Client: This site on a Streptomyces STAS domain-containing protein mixes greasy leucines with charged arginines. How does a 64-residue minibinder cover the former while accommodating the latter?

The target is: MDATQPIVVRIAGNVTPADVPRLCDELCAQLMDTDATEAICDVGELGRPDLAAVNAVARLQLTARRMGCRILLRNAAPELRALLDLAGLGEAARPIAPARAGPGAGRDPSPD

The starting binder is: PPEEERELEAKIEFIEGLIEVVENSGNRSEARREFKKFFRSAKSLSEETKERIKRIINYAMARA

Predicted starting complex, target first:
Amino acid sequence: MDATQPIVVRIAGNVTPADVPRLCDELCAQLMDTDATEAICDVGELGRPDLAAVNAVARLQLTARRMGCRILLRNAAPELRALLDLAGLGEAARPIAPARAGPGAGRDPSPD
Amino acid sequence: PPEEERELEAKIEFIEGLIEVVENSGNRSEARREFKKFFRSAKSLSEETKERIKRIINYAMARA
């Protein structure tokens, strides 16, 4: 795992639906040059966690899956994670570093 | 996996429909009417899912 790093696509500012094709093309171009099976979607500079941001993440995930790759989120704000969970995209909301396992982090798949 | 991809695509279309309602509605009453129509076409939504969608819509409408 530590031998190579996944490709990074960054979403910054206030994303619109019009930005989504560009982001997906950027991801496709980077994936075509590698055998990567994971790509990072970095949302640390995302301006507002809204439906357009969720849409962008979901479209990137679809694009990656079509190329045999999966999306991992980095730096997702709690509100964005909540929106992704509601939309049923919780796997795409998983951070590269373990999310803090707190009472408000949603369902914990381990203990019960 | 084709089943997982199809499920993801359906979720994306649902999200994009919600975005159109939020962006094209001039007031909360119009948005609520469009969302009721949208929910009717999505037959299998649970009560929990409907409540979560209402929270997202309210969040987006309050921010606008």

Consultant: Its first helix lies along target Asn55 to Arg66, and its third meets target Leu51, Leu83 and Leu86. All structures and outcomes here are computed estimates, plausible but unmeasured. Each round makes swaps in the best binder so far, called the reference.

Client: Round one is Ile15Met/Arg52His/Ile56Tyr. Ile15 touches target Asn55 and Ala87, Arg52 meets target Leu86, and Ile56 reaches all three of those leucines. Where does the variant stand?

Consultant: About level in predicted binding, so the reference stays. Met15 meets target Leu89, His52 target Ala87 and Gly88, and Tyr56 target Leu51 and Ala87. Contacts seem to be traded without net gain.

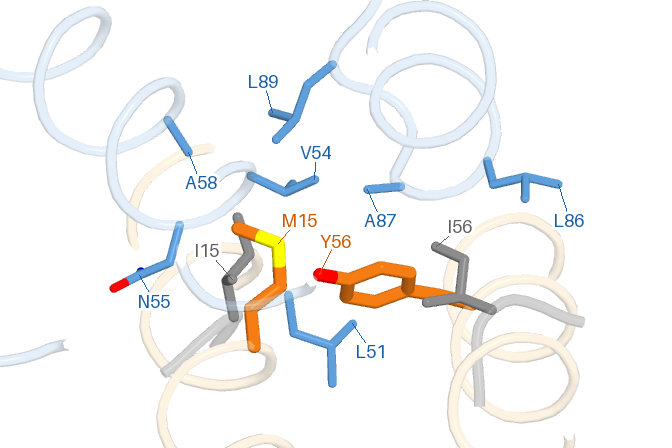
Ile56Tyr and Ile15Met near target Leu51, Ala87 and Leu89, with the old binder laid onto the new pose, old side chains gray, new ones orange and target residues blue. Throughout, dashed lines are the polar contacts of just the one model drawn; the discussion ignores those that don't recur across predictions.

Client: What does Leu8His/Ile19Leu/Val22Met/Arg52Thr do to affinity? Leu8 rests on target Gln61 and Leu62, Ile19 on target Leu51 and Asn55, and Arg52 on target Leu86. Val22 has no lasting contact.

Consultant: It raises predicted affinity, and all four carry forward. His8 keeps the same partners, Leu19 adds target Ala52, Thr52 meets target Ala87, and Met22 stays clear. Binder Arg55 now hydrogen-bonds to the backbone of target Leu86. Better fit may contribute, but no swap earns individual credit.

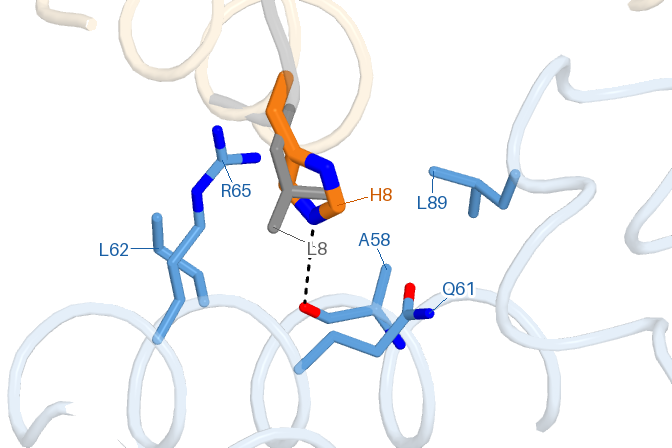
Leu8His beside target Gln61 and Leu62.

Client: How would you classify Phe38Leu/Ile56Val? Phe38, in the second helix, is off the interface, while Ile56 touches target Leu51, Leu86 and Ala87.

Consultant: Affinity-enhancing in the prediction, and the new reference. Val56 keeps those partners with a smaller side chain, and Leu38 gains none. The contacts don't explain the improvement.

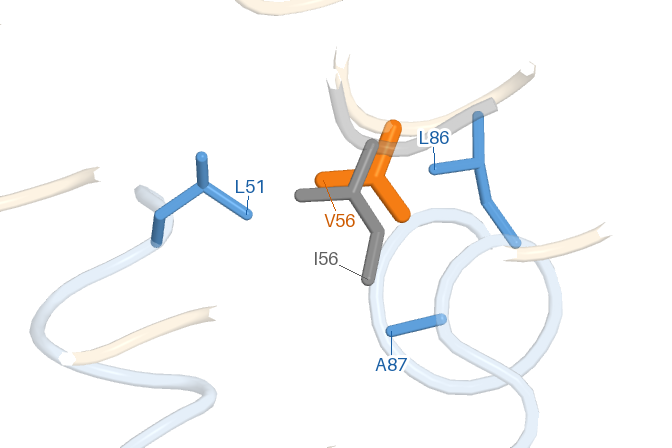
Ile56Val among target Leu51, Leu86 and Ala87.

Client: Does Glu4Asn/Glu9Leu/Glu16Asp/Arg63Tyr strengthen or weaken the complex? Glu9 pairs with target Arg59 and Arg66, and Glu16 pairs with target Arg59 while touching Asn55. Glu4 and Arg63 only graze the target.

Consultant: It greatly weakens the modelled complex and is dropped. Leu9 touches target Leu62 but cannot form salt bridges, and the shorter Asp16 keeps target Arg59 but loses Asn55. Asn4 has no partner, while Tyr63 hydrogen-bonds to target Arg48. Lost charge pairing is a likely cause.

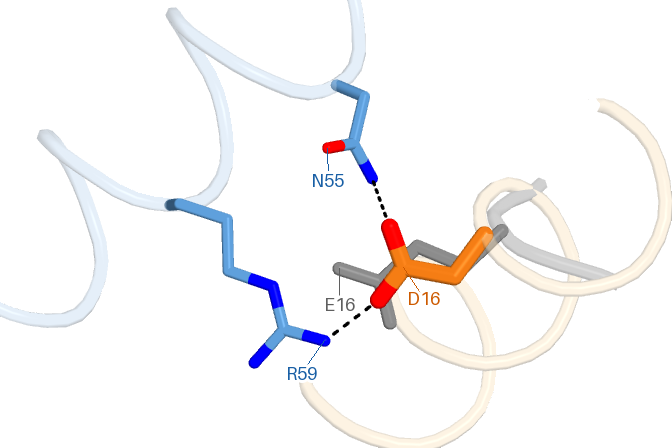
Glu16Asp beside target Asn55 and Arg59.

Client: His8 currently leans on target Leu89. Where does His8Leu stand?

Consultant: Roughly level in predicted binding, so His8 stays. Leu8 contacts target Gln61 and Leu62. Either side chain seems acceptable, which suggests histidine is not the main source of round two's gain.

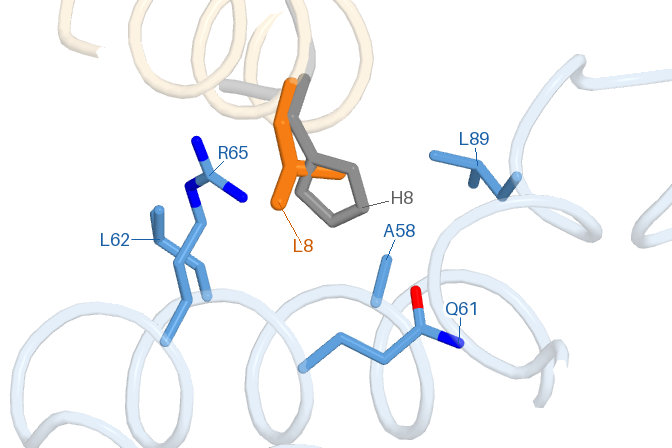
His8Leu near target Gln61, Leu62 and Leu89.

Client: What does Lys11Leu/Ser25Ala/Ala64Val do to affinity? Lys11 hydrogen-bonds to the backbone of target Gly88 and touches target Leu89. The other two sit in loops off the interface.

Consultant: Computed affinity rises, and all three are kept. Leu11 gives up the hydrogen bond but retains target Leu89, and the loop residues remain uninvolved. A nonpolar neighbour may suit that leucine, though this swap isn't isolated.

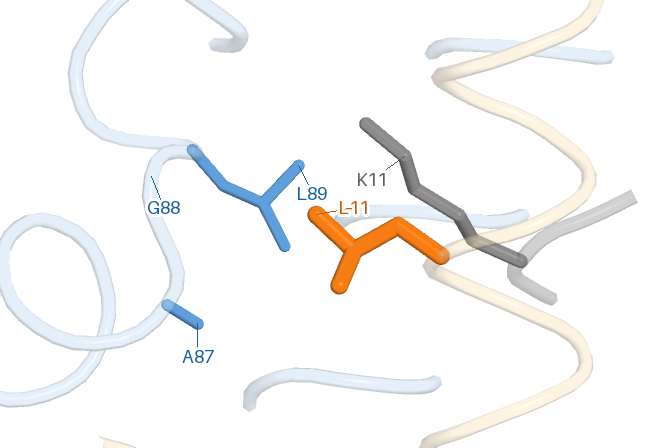
Lys11Leu beside target Gly88 and Leu89.

Client: Classify Leu19Pro. Leu19 nestles against target Leu51, Ala52 and Asn55.

Consultant: Strongly affinity-reducing, as predicted, so Leu19 stays. Pro19 merely brushes target Ala52. Proline offers less reach and lacks the backbone hydrogen a helix uses, so both packing and helix shape probably suffer.

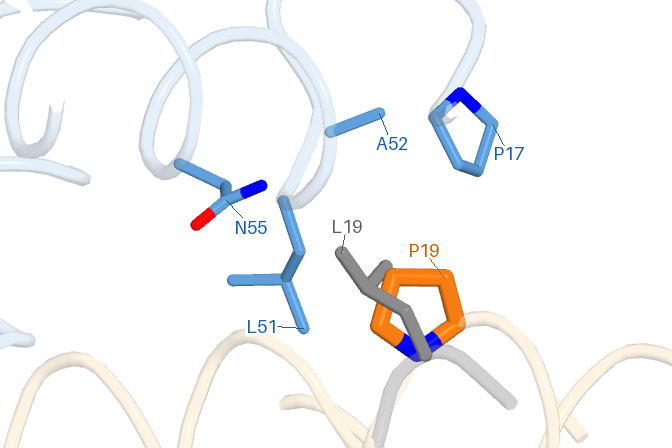
Leu19Pro near target Leu51, Ala52 and Asn55.

Client: Does Leu11Glu/Ile12Met/Glu13Pro/Glu16Phe strengthen or weaken the complex? Leu11 touches target Leu89, and Ile12 target Ala58, Arg59 and Leu62. Glu13 skims target Arg59, while Glu16 engages target Asn55 and Arg59.

Consultant: It is predicted to weaken it severely and is discarded. The variant cannot be placed reliably, so its contacts are unknown. A mid-helix proline, a lost salt bridge and a charge beside leucine are all plausible causes.

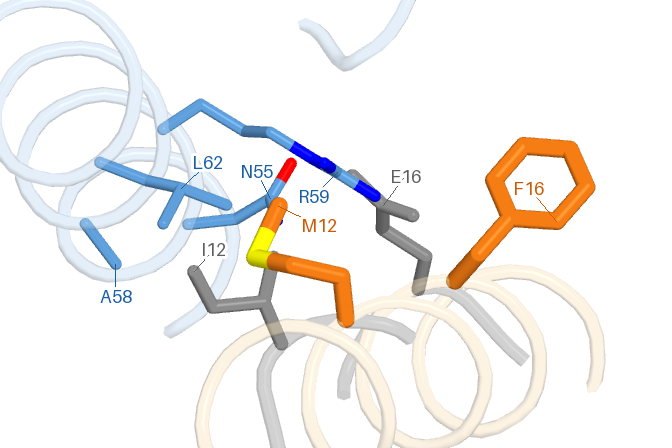
Ile12Met and Glu16Phe near target Asn55, Arg59 and Leu62, with the variant laid onto the earlier design's pose.

Client: Where does Glu9Ser/Leu19Gln/Val56Gly stand? Glu9 engages target Arg59 and Leu62, Leu19 target Leu51, Ala52 and Asn55, and Val56 target Leu51, Leu86 and Ala87.

Consultant: Far behind in predicted binding, leaving the reference unchanged. Ser9 loses the salt bridge, Gln19 keeps only target Leu51, and Gly56 hardly reaches target Leu86. Thinning three contact areas together probably explains it.

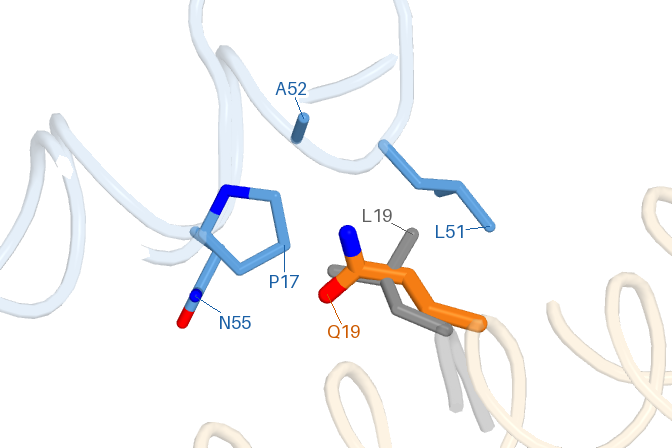
Leu19Gln near target Leu51, Ala52 and Asn55.

Client: What does Glu5Gln/His8Tyr/Ile15Gln/Val56Ile do to affinity? Glu5 touches target Leu62, His8 target Gln61 and Leu89, and Val56 the same partners as before. Ile15 lightly contacts a mostly nonpolar patch around target Val54.

Consultant: It lowers expected affinity, and none is kept. Tyr8 hydrogen-bonds to the backbone of target Ala58, and Gln15 to target Asn55. However, Gln5 loosens from target Leu62, Ile56 loses target Leu51, and binder Glu9 loses target Arg59. The new bonds apparently don't cover the losses.

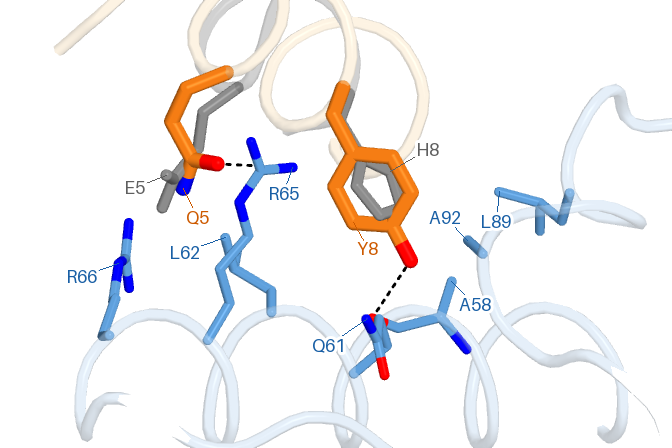
His8Tyr and Glu5Gln near target Ala58, Gln61 and Leu62.

Client: Classify Ile57Leu. Ile57 sits in the third helix without a regular target partner.

Consultant: Affinity-enhancing by prediction, so it joins the reference. Leu57 has no partner either, but binder Leu19 now reaches target Pro17. Altered packing within the binder may adjust how its helices meet the target.

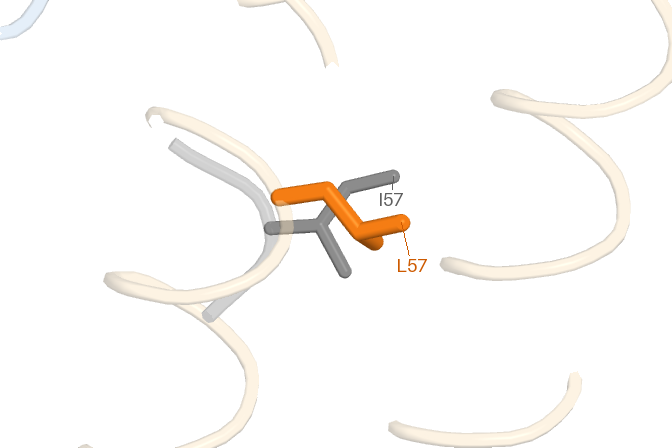
Ile57Leu, with no target residue close enough to draw.

Client: Does Leu19Phe strengthen or weaken the complex? Leu19 now touches target Pro17, Leu51, Ala52 and Asn55.

Consultant: It sharply weakens the modelled complex, so leucine stays. Phe19 keeps target Pro17 and Ala52 but loses the others, and binder Leu11 slips off target Leu89. The ring is probably the wrong shape here, despite being hydrophobic.

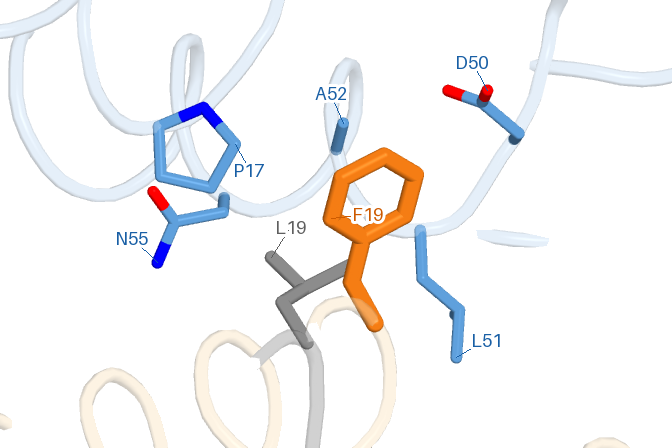
Leu19Phe among target Pro17, Leu51, Ala52 and Asn55.

Client: Where does Glu5Leu/Glu7Gln/Glu13Ile/Ser46Thr stand? Glu5 touches target Leu62 and pairs with target Arg66. Glu13 grazes target Arg59, and the others lack stable contacts.

Consultant: Ahead in predicted binding, making it the reference. Leu5 lies against target Leu62 and Arg65, Ile13 still only grazes, and Gln7 and Thr46 stay clear. Binder His8 gains a hydrogen bond to the backbone of target Ala58. Nonpolar packing may repay the lost salt bridge, though the credit belongs to the group.

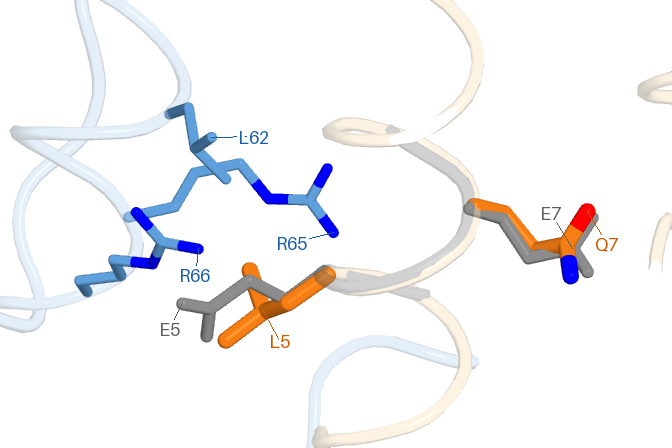
Glu5Leu and Glu7Gln with target Leu62, Arg65 and Arg66, the old binder laid onto the new pose.

Client: What does Pro2Ile/Glu9Tyr/Ile12Leu/Leu19Met do to affinity? Pro2 is off the interface, and Glu9 bridges target Arg59 and Arg66. Ile12 touches target Ala58, Arg59 and Leu62, and Leu19 target Pro17, Leu51, Ala52 and Asn55.

Consultant: Computed affinity falls steeply, and the reference stands. Tyr9 loses both salt bridges and Met19 loses target Pro17, while Leu12 keeps its partners and Ile2 has none. Binder Leu5 also loses its packing. Position 9 is a reasonable suspect, but not the only one.

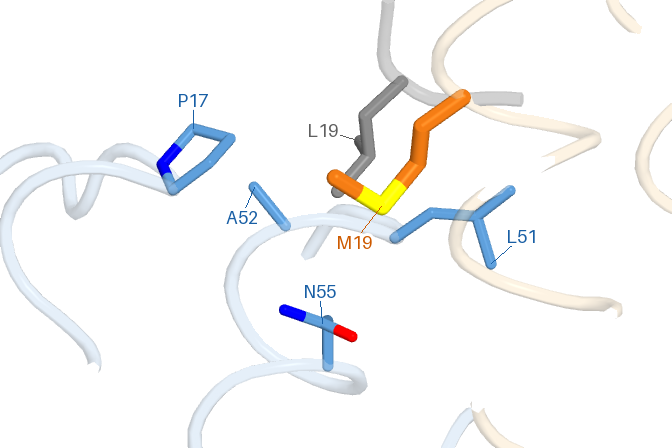
Leu19Met near target Pro17, Leu51, Ala52 and Asn55.

Client: Classify His8Tyr/Glu9Asp/Ile15Thr. His8 hydrogen-bonds to target Arg65 and the Ala58 backbone, Glu9 bridges target Arg59 and Arg66, and Ile15 touches target Asn55.

Consultant: Strongly affinity-reducing in the model, and not adopted. The binder shifts on the target. Tyr8 keeps the bond to target Arg65 but loses the backbone one, Thr15 hydrogen-bonds to target Asn55, and Asp9 forms no salt bridge. Aspartate may be too short, though the shift clouds the cause.

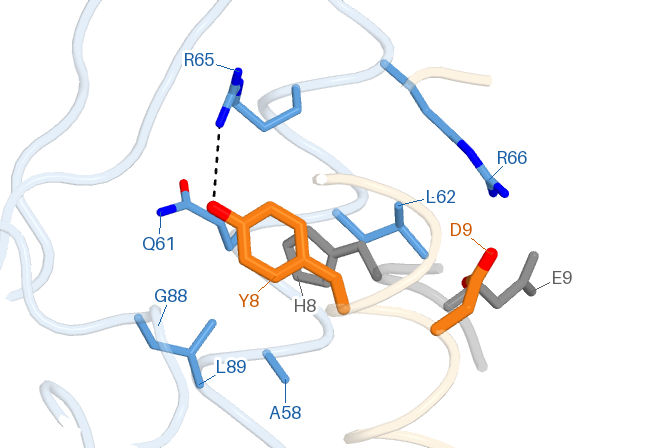
His8Tyr and Glu9Asp near target Ala58, Leu62, Arg65 and Arg66.

Client: Does Leu5Ala/Glu9Asp strengthen or weaken the complex? Leu5 covers target Leu62 and Arg65, while Glu9 touches target Leu62 and pairs with its two arginines.

Consultant: It greatly weakens the predicted complex, so neither swap is kept. Ala5 scarcely reaches target Arg65, and Asp9 only skims target Arg59 and Leu62. Both swaps preserve charge but shorten the side chain, which points to lost reach.

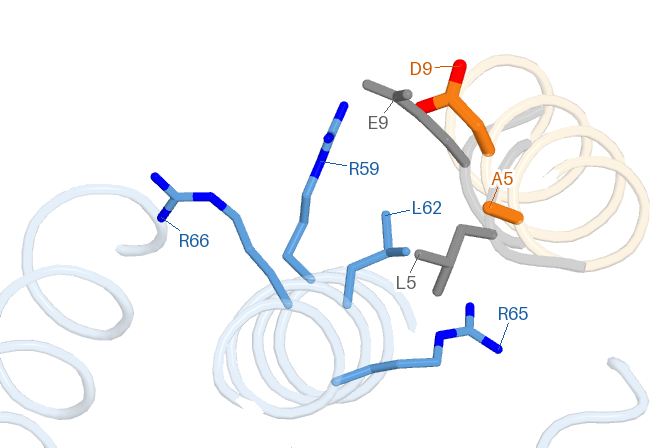
Glu9Asp and Leu5Ala near target Arg59, Leu62, Arg65 and Arg66.

Client: Which design is best overall?

Consultant: The reference from round thirteen, far ahead of the start in predicted binding and with a confidently modelled interface.

Its sequence is: PPEELRQHEALIIFIEGLLEVMENAGNRSEARREFKKLFRSAKSLTEETKETIKRVLNYAMARV

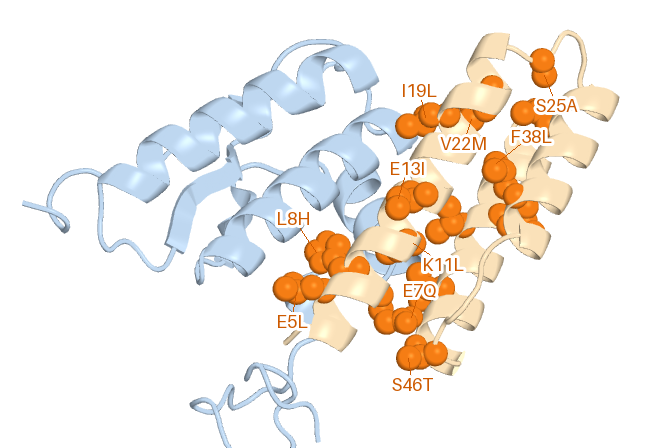
The whole final complex, with the target pale blue, the binder pale orange and side chains that differ from the start as orange spheres.

Client: What does this target want from a binder?

Consultant: The predictions favor a first helix that combines nonpolar packing with long acidic side chains. Binder Leu5 and Ile12 cover target Leu62, binder Leu11 meets target Leu89, and binder Ile15 rests on target Asn55. Binder Glu9 pairs with target Arg59 and Arg66, and binder Glu16 with target Arg59. Position 8 accepts histidine or leucine. The clearest preference is leucine at 19, against target Pro17, Leu51, Ala52 and Asn55.

On the third helix, they favor compact Thr52 and Val56 by target Ala87, with binder Arg55 bonding to the backbone of target Leu86 and binder Tyr59 covering the nearby leucines. Binder Leu57 helps without direct contact.

They argue against proline or phenylalanine at 19. Every variant replacing Glu9 also fares far worse, even with aspartate, and those with polar residues at 15 or glycine at 56 fall behind. Those warnings are less certain, because each change comes bundled with other swaps.